# Antibody Fv design against a bacterial DUF2249 domain-containing protein

Target, a bacterial DUF2249 domain-containing protein: MSAGGAGKPLEIFETIDARGWEPPQPMMRVLDTLERLPRGKKVIMLLHCEPRPLFRVLKNNSFDYRCRFVPDGHFEITIWHYADTLATSADLD

Starting Fv, numbered sequentially along each chain: VH: QVQLVQSGAEVKKPGASVKVSCKASGYNFTQHGINWVRQAPGQGLEWMGEIFFLLRITYYDEKFQGRVTMTRDTSISTAYMELSRLRSDDTAVYYCARMPSEYDSGMDYWGQGTTVTVSS VL: DIQMTQSPSFLSASVGDRVTITCRASQSVYDEFAWYQQKPEKAPKRLIYKGSNLQSGVPSRFSGSGSGTEFTLTISSLQPEDFATYYCQQDEDLPITFGQGTKLEIK

Predicted starting complex, target first:
């Protein structure tokens, strides 16, 4: 495999807009989605709050993530299998 | 309104097992995890593990790995903690405590505690 | 593991005093942090969550401040019922860890 293939962004499996949802609905939805997440794909979730308890769960279940605060007042969380972290370096800023 | 009621005191010999129950009421049991915390006489609080509300996810402190099992029965809103191969330094009060929502922190409601005494 | 260190471990004070207890984390816990009060032979009771939010039903003389690695619990005017042991706790990372406790006694 050529070196040029290693930097391609992961495809989106699902986008979850959970802004305004009451807990625990955002966590229930994303964890359900992650049970179905194929290798080589990512999930994007939008929230109004930084979900640090979710980050704890992700780290302990072999997922990796990126959390970005978007200036219009929400958080964008991107989640993928930890095994794909080297393949996802192009998704990281 | 939210209430966690634990099973009664236990006296055990070294090498035995103990299973403590924690019955929840006043909230949707399936939407909150449960932590287990113990306190030896005159000592501080020691986290043992948690059972999460989804995916049957459990986490144990390394200190208890291989000796502790945390389970739940959602049909009767009850969580269980079983500790095996007991020794005298397992003498403590054992608490269950509710994990709050993902936008909260700590443990918002606690059971009354279950005293487990391990003596030869 | 994230170590939580309380200061002081023991405090003697009079009714009406202002009392301050600090807790330091060995690494940032952000605001994933709580304070508890425990009276003898009772379960702990959460006082403060997310660093500074007062639990419903807790008197307003209790307040919490801080984020990251340093947190403070303040009792603005000590009452007789406040003599207890106080614990800090982080749940940013596993294992969940508590401070060693601060025993507050009447002088």
């Amino acid at each position: 495999m050529s070196a040029g293939g290693a930097g391609k962004p992961l495809e989106i499996f699902e986008t979850i807009d959970a802004r305004g949802w009451e807990p625990p609905q955002p966590m229930m939805r994303v964890l359900d989605t992650l049970e179905r997440l194929p290798r080589g794909k990512k999930v994007i979730m939008l929230l109004h709050c930084e979900p640090r308890p979710l980050f704890r769960v992700l780290k302990n279940n072999s997922f990796d993530y990126r959390c970005r605060f978007v200036p219009d007042g929400h958080f964008e969380i991107t989640i993928w299998h930890y095994a794909d972290t080297l393949a996802t370096s192009a998704d990281l800023d | 309104q939210v209430q966690l009621v634990q099973s009664g005191a236990e006296v055990k010999k070294p090498g035995a097992s103990v299973k403590v129950s924690c019955k929840a009421s006043g909230y949707n049991f399936t939407q909150h995890g449960i932590n287990w915390v113990r306190q030896a006489p005159g000592q501080g609080l020691e986290w043992m593990g948690e059972i999460f509300f989804l995916l049957r996810i459990t986490y144990y402190d390394e200190k208890f790995q291989g000796r502790v099992t945390m389970t739940r029965d959602t049909s009767i809103s009850t969580a269980y903690m079983e500790l095996s191969r007991l020794r005298s330094d397992d003498t403590a009060v054992y608490y269950c405590a509710r994990m709050p929502s993902e936008y909260d922190s700590g443990m918002d409601y606690w059971g009354q505690g279950t005293t487990v005494t391990v003596s030869s | 593991d994230i170590q939580m260190t309380q200061s002081p471990s023991f405090l003697s004070a009079s009714v009406g005093d202002r009392v301050t207890i600090t807790c330091r984390a060995s690494q940032s816990v952000y605001d994933e942090f709580a304070w508890y009060q425990q009276k003898p032979e009772k379960a702990p009771k959460r006082l403060i969550y997310k660093g500074s939010n007062l639990q419903s039903g807790v008197p307003s003389r209790f307040s919490g401040s801080g984020s990251g690695t340093e947190f403070t619990l303040t009792i603005s005017s000590l009452q007789p019922e406040d003599f207890a042991t106080y614990y800090c706790q982080q749940d940013e990372d596993l294992p969940i860890t508590f401070g060693q406790g601060t025993k507050l006694e009447i002088k």

All structures and binding outcomes here are computed predictions rather than laboratory measurements.

## Variant 1

Changing heavy-chain Phe53 to Ser, light-chain Tyr30 to Glu and light-chain Glu92 to Phe makes predicted affinity fall sharply. In the starting design, which serves as the template, Phe53 lies against target Pro24, Met27 and Met28, while Tyr30 touches target Arg52 and Glu92 forms a salt bridge with it. The variant cannot be placed reliably. Losing both hydrophobic contact and a charge pair is a plausible cause, and the template stays.

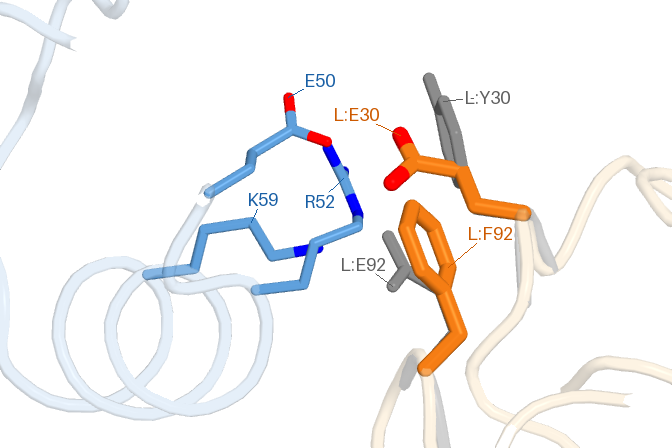
Light-chain Glu92 to Phe and Tyr30 to Glu are overlaid on the template pose, with old side chains gray, new ones orange, and target Glu50, Arg52 and Lys59 blue. Dashes in these pictures mark polar contacts in a single prediction; a bond that most other predictions lack is treated as absent in the text.

## Variant 2

Light-chain Glu92 to Asp comes out behind in the prediction. The template's salt bridge to target Arg52 gives way to an uncertain pose. Aspartate keeps the charge but is one methylene shorter, which suggests that reach matters here.

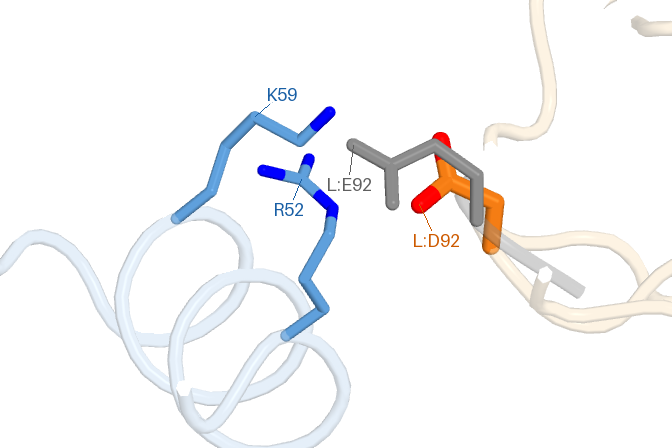
Light-chain Glu92 to Asp is shown with target Arg52 and Lys59.

## Variant 3

Light-chain Tyr30 to Phe leaves predicted affinity about level. Either ring rests against target Arg52, so the hydroxyl appears dispensable. Heavy-chain Tyr59 gains a hydrogen bond to the backbone of target Val57 and packing against target Asn61, without evident benefit. The template keeps its tyrosine.

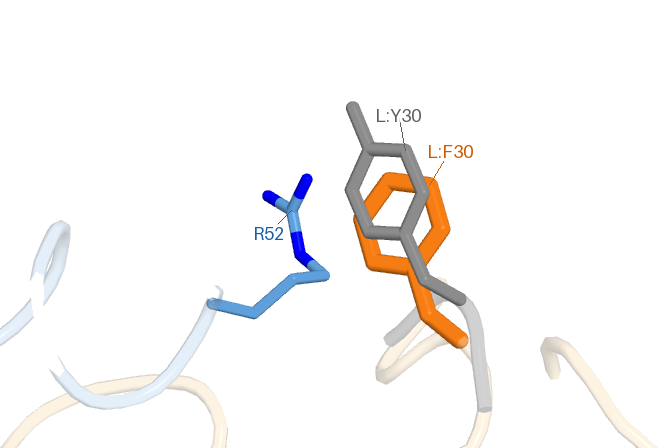
Light-chain Tyr30 to Phe is shown beside target Arg52.

## Variant 4

Heavy-chain Gln31 to Val is expected to reduce affinity. This CDR-H1 glutamine contacts target Pro24, and with valine no dependable pose emerges. A branched, nonpolar side chain may suit the position less well than a polar one. The change is dropped.

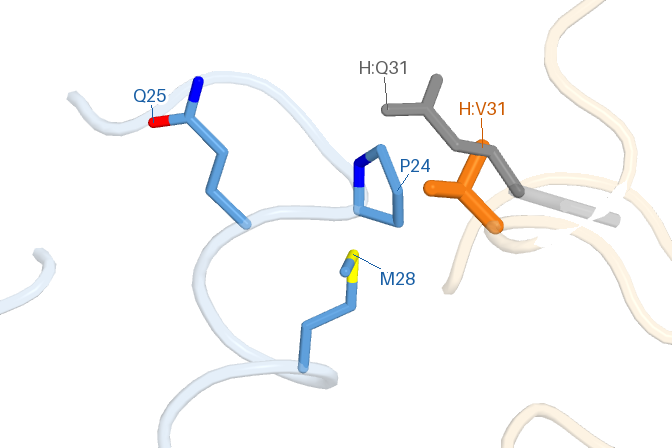
Heavy-chain Gln31 to Val appears with target Pro24, Gln25 and Met28.

## Variant 5

With heavy-chain Leu54 to Tyr, predicted affinity rises. The CDR-H2 leucine touches Met28 and Leu31 on a target helix. Tyrosine lies along target Leu31, Asp32 and Glu35, hydrogen bonding to both acidic side chains and to the Asp32 backbone.

A ring tipped with a hydroxyl seems well suited to this boundary between hydrophobic and acidic surface. The gain apparently outweighs two losses: the salt bridge from heavy-chain Glu50 to target Arg56, and the contact of heavy-chain Leu55 with target Glu35. This variant becomes the template.

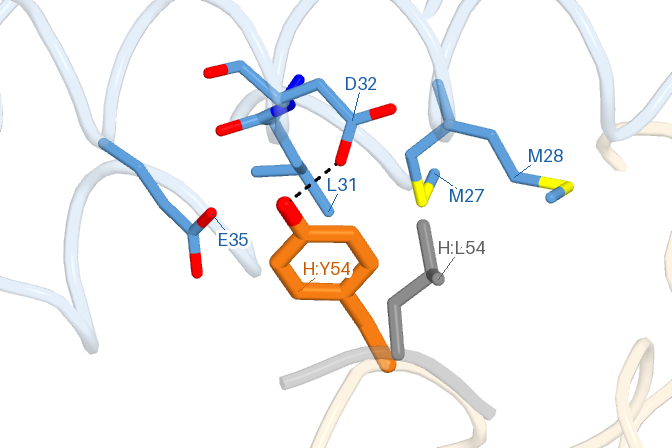
Heavy-chain Leu54 to Tyr is shown with target Met28, Leu31, Asp32 and Glu35.

## Variant 6

Heavy-chain Ser101 to Phe comes out far behind in the prediction. The CDR-H3 serine only grazes target Pro23, and the variant has no trustworthy placement. There may be too little room for a ring, or the loop may need a small residue to hold its shape. Serine stays.

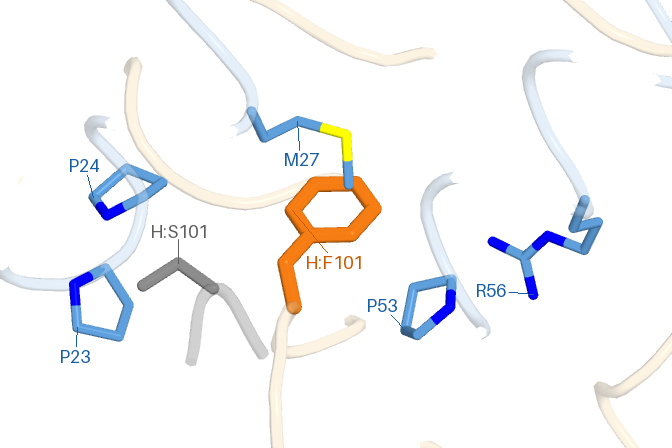
Heavy-chain Ser101 to Phe is drawn with target Pro23, Pro24, Met27, Pro53 and Arg56.

## Variant 7

Light-chain Tyr30 to Asn, Asp91 to Glu and Leu94 to Asn together are expected to reduce affinity greatly. In the template, Tyr30 meets target Arg52, Asp91 makes a backbone hydrogen bond with target Arg56, and Leu94 lies against target Arg56 and Asn60. The new pose is unresolved. Small polar amides may be poor substitutes for ring and leucine packing, although no single change can be blamed. None is kept.

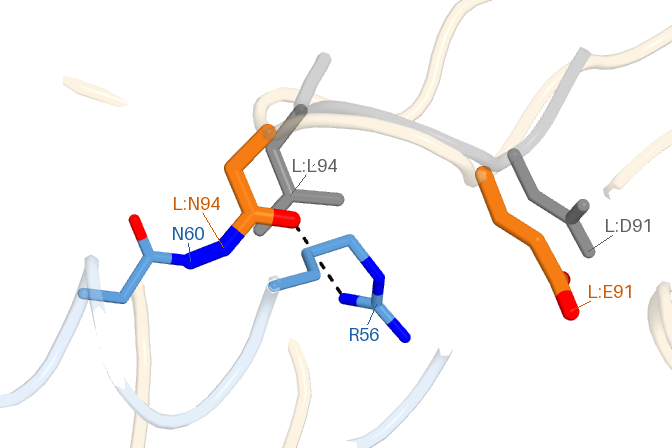
Light-chain Leu94 to Asn and Asp91 to Glu appear with target Arg56 and Asn60.

## Variant 8

After heavy-chain Tyr59 to Pro, heavy-chain Tyr103 to Phe and light-chain Tyr30 to Arg, predicted affinity falls steeply. In the template, Tyr59 touches target Asn60 and hydrogen bonds to target Asn61, Tyr103 meets target Pro23, and Tyr30 meets target Arg52. The variant's contacts are uncertain. Proline cannot supply the same hydrogen bond, and the new arginine may repel the target's. The template is unchanged.

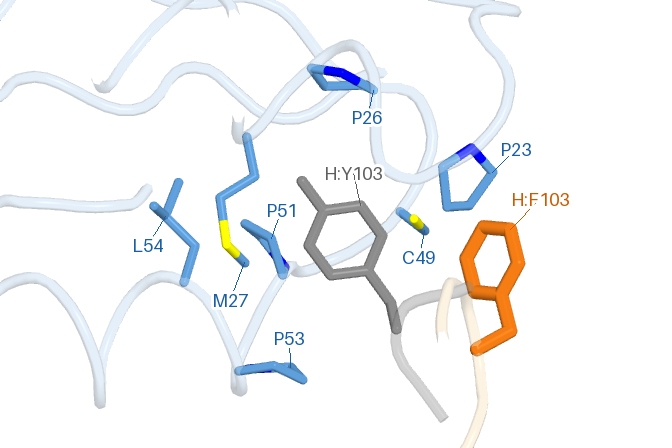
Heavy-chain Tyr103 to Phe is overlaid on the template pose near target Pro23, Met27, Cys49 and Pro53.

## Variant 9

Combining heavy-chain Ser101 to Trp, heavy-chain Glu102 to Asp and light-chain Tyr30 to Asp puts the design far behind in the prediction. Originally, Ser101 brushes target Pro23, Glu102 rests on that proline, and Tyr30 contacts target Arg52. No reliable complex results. Crowding in CDR-H3, shorter reach and loss of the light-chain ring could each contribute, and all are discarded.

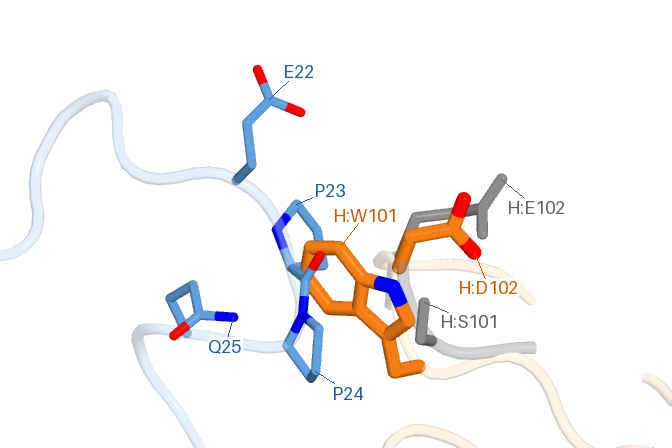
Heavy-chain Glu102 to Asp and Ser101 to Trp are overlaid on the template pose beside target Glu22, Pro23, Pro24 and Gln25.

## Variant 10

Light-chain Asp93 to Tyr is expected to reduce affinity substantially. The CDR-L3 aspartate forms a salt bridge with target Lys59, whereas the neutral tyrosine leaves the pose in doubt. This suggests that the charge pair is important, though added bulk may also hurt. Aspartate is retained.

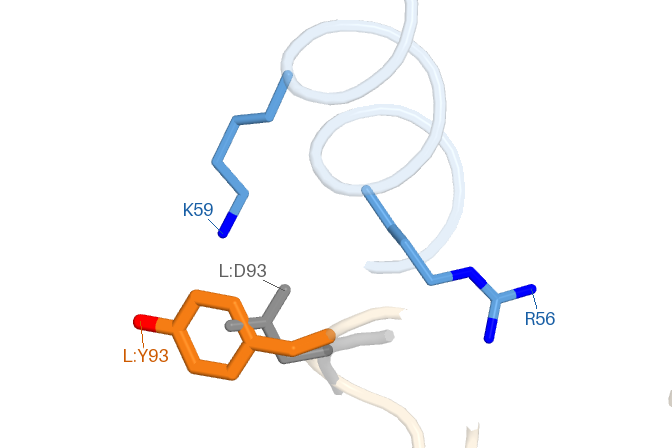
Light-chain Asp93 to Tyr is shown with target Arg56 and Lys59.

## Variant 11

With heavy-chain Glu102 to Thr, light-chain Tyr30 to Lys and light-chain Asp91 to Pro, predicted affinity falls a long way. The original residues respectively touch target Pro23, touch target Arg52 and make a backbone hydrogen bond with target Arg56. The variant finds no convincing position. Lysine may be repelled by the target's arginines, and proline may distort CDR-L3. The template stands.

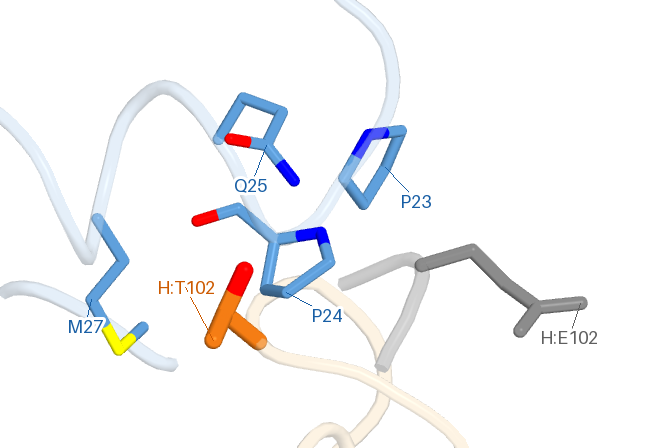
Heavy-chain Glu102 to Thr is overlaid on the template pose with target Pro23, Pro24, Gln25 and Met27.

## Variant 12

Heavy-chain Gln31 to Ile, Phe52 to Leu and Glu102 to Tyr come out far behind in the prediction. The template residues contact target Pro24, Val57 and Pro23, respectively, but the new contacts cannot be assigned. Isoleucine resembles the valine of variant 4 and may share its drawback, though the other changes could matter as much. Nothing carries forward.

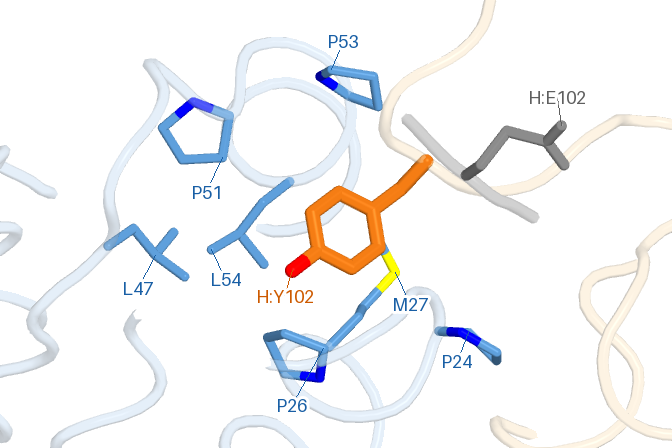
Heavy-chain Glu102 to Tyr is overlaid on the template pose near target Pro24, Pro26, Met27 and Pro53.

## Variant 13

Heavy-chain Gln31 to Asp, heavy-chain Asp104 to Glu and light-chain Glu32 to Gln are together expected to enhance affinity. Heavy-chain Asp31 preserves the contact with target Pro24. Heavy-chain position 104 loses its faint touch on target Pro53 and has no steady partner. Light-chain Gln32 stays against target Arg52 but lets go of target Pro53.

Elsewhere, heavy-chain Tyr103 gains a hydrogen bond to the backbone of target Trp21, perhaps because CDR-H3 settles differently. The contacts do not reveal which change is responsible. All three enter the template.

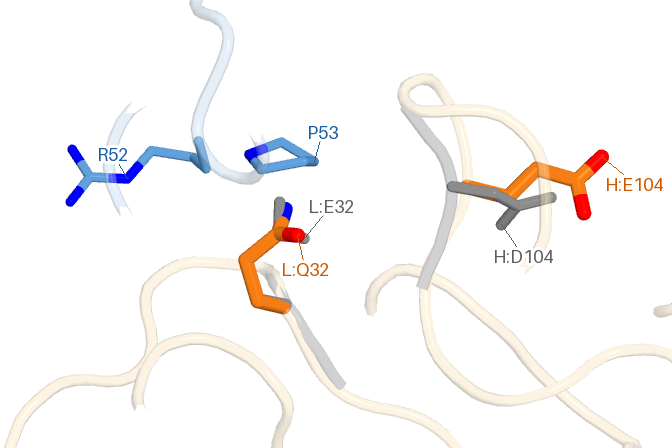
Light-chain Glu32 to Gln and heavy-chain Asp104 to Glu appear with target Arg52 and Pro53.

## Variant 14

Heavy-chain Ile57 to Lys makes predicted affinity fall. A marginal contact with target Asn61 becomes a hydrogen bond. Heavy-chain Glu50 also regains its salt bridge to target Arg56, heavy-chain Leu55 meets target Leu31, and heavy-chain Glu102 hydrogen bonds to the backbone of target Met27.

However, heavy-chain Phe52 and Phe53 both leave target Met27, and Phe53 also leaves target Pro24. This aromatic packing appears to be worth more than the added contacts. The template keeps isoleucine.

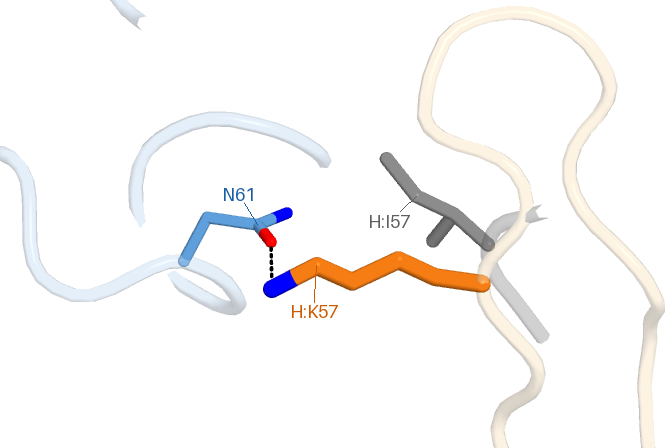
Heavy-chain Ile57 to Lys is shown beside target Asn61.

## Variant 15

Light-chain Asp31 to Ser comes out roughly even in the prediction. Aspartate only skims target Arg52, and serine makes no lasting contact, so the position seems peripheral. Heavy-chain Tyr59 and Glu102 lose packing against target Asn60 and Pro53, respectively, at no clear cost. The change is not adopted.

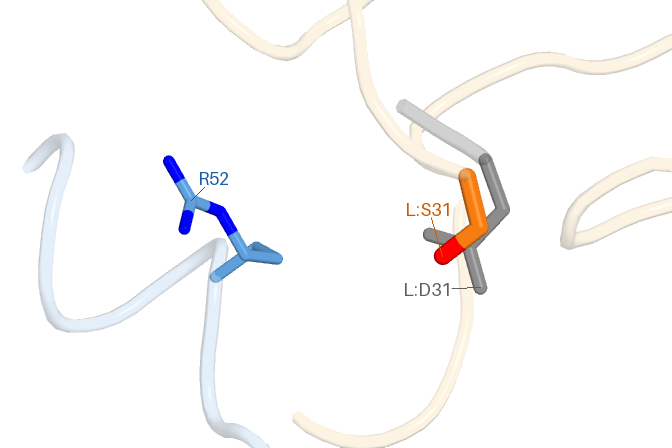
Light-chain Asp31 to Ser is shown beside target Arg52.

## Final design

The best design overall is variant 13: VH: QVQLVQSGAEVKKPGASVKVSCKASGYNFTDHGINWVRQAPGQGLEWMGEIFFYLRITYYDEKFQGRVTMTRDTSISTAYMELSRLRSDDTAVYYCARMPSEYESGMDYWGQGTTVTVSS VL: DIQMTQSPSFLSASVGDRVTITCRASQSVYDQFAWYQQKPEKAPKRLIYKGSNLQSGVPSRFSGSGSGTEFTLTISSLQPEDFATYYCQQDEDLPITFGQGTKLEIK

It carries heavy-chain Gln31 to Asp, Leu54 to Tyr and Asp104 to Glu, plus light-chain Glu32 to Gln. It comes out far ahead of the start in the prediction, with moderate confidence in the modelled interface.

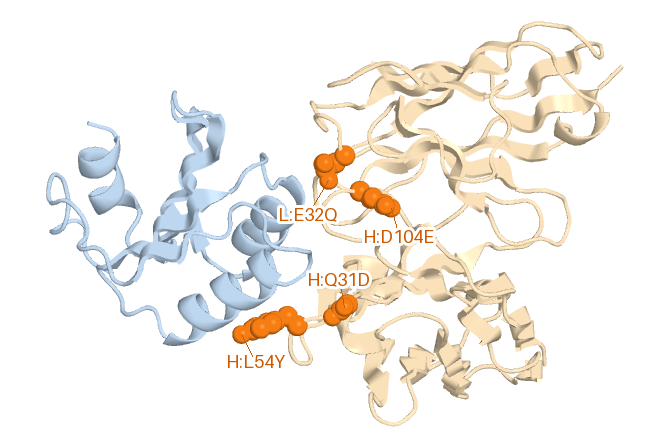
The final complex has the target in pale blue, the Fv in pale orange and side chains that differ from the start as orange spheres.

## What the predictions favor

On the heavy chain, the predictions favor aromatic Phe52 and Phe53 against the hydrophobic patch around target Met27. Tyr54, the only individually isolated gain, extends this contact to target Asp32 and Glu35. Tyr59 and Tyr103 supply hydrogen bonds to target Asn61 and the target Trp21 backbone. Position 31 appears to prefer a polar residue, and position 101 a small one, beside Glu102 on target Pro23.

On the light chain, they favor acids facing the target's basic helix: Glu92 for target Arg52 and Asp93 for target Lys59. Either Tyr or Phe serves at position 30. Asp91 and Leu94 contact target Arg56, though neither is changed alone.

The predictions argue against bulk at heavy-chain 101, branched hydrophobic residues at heavy-chain 31, shortening light-chain Glu92, removing the charge of light-chain Asp93, and trading aromatic packing for extra polar contacts.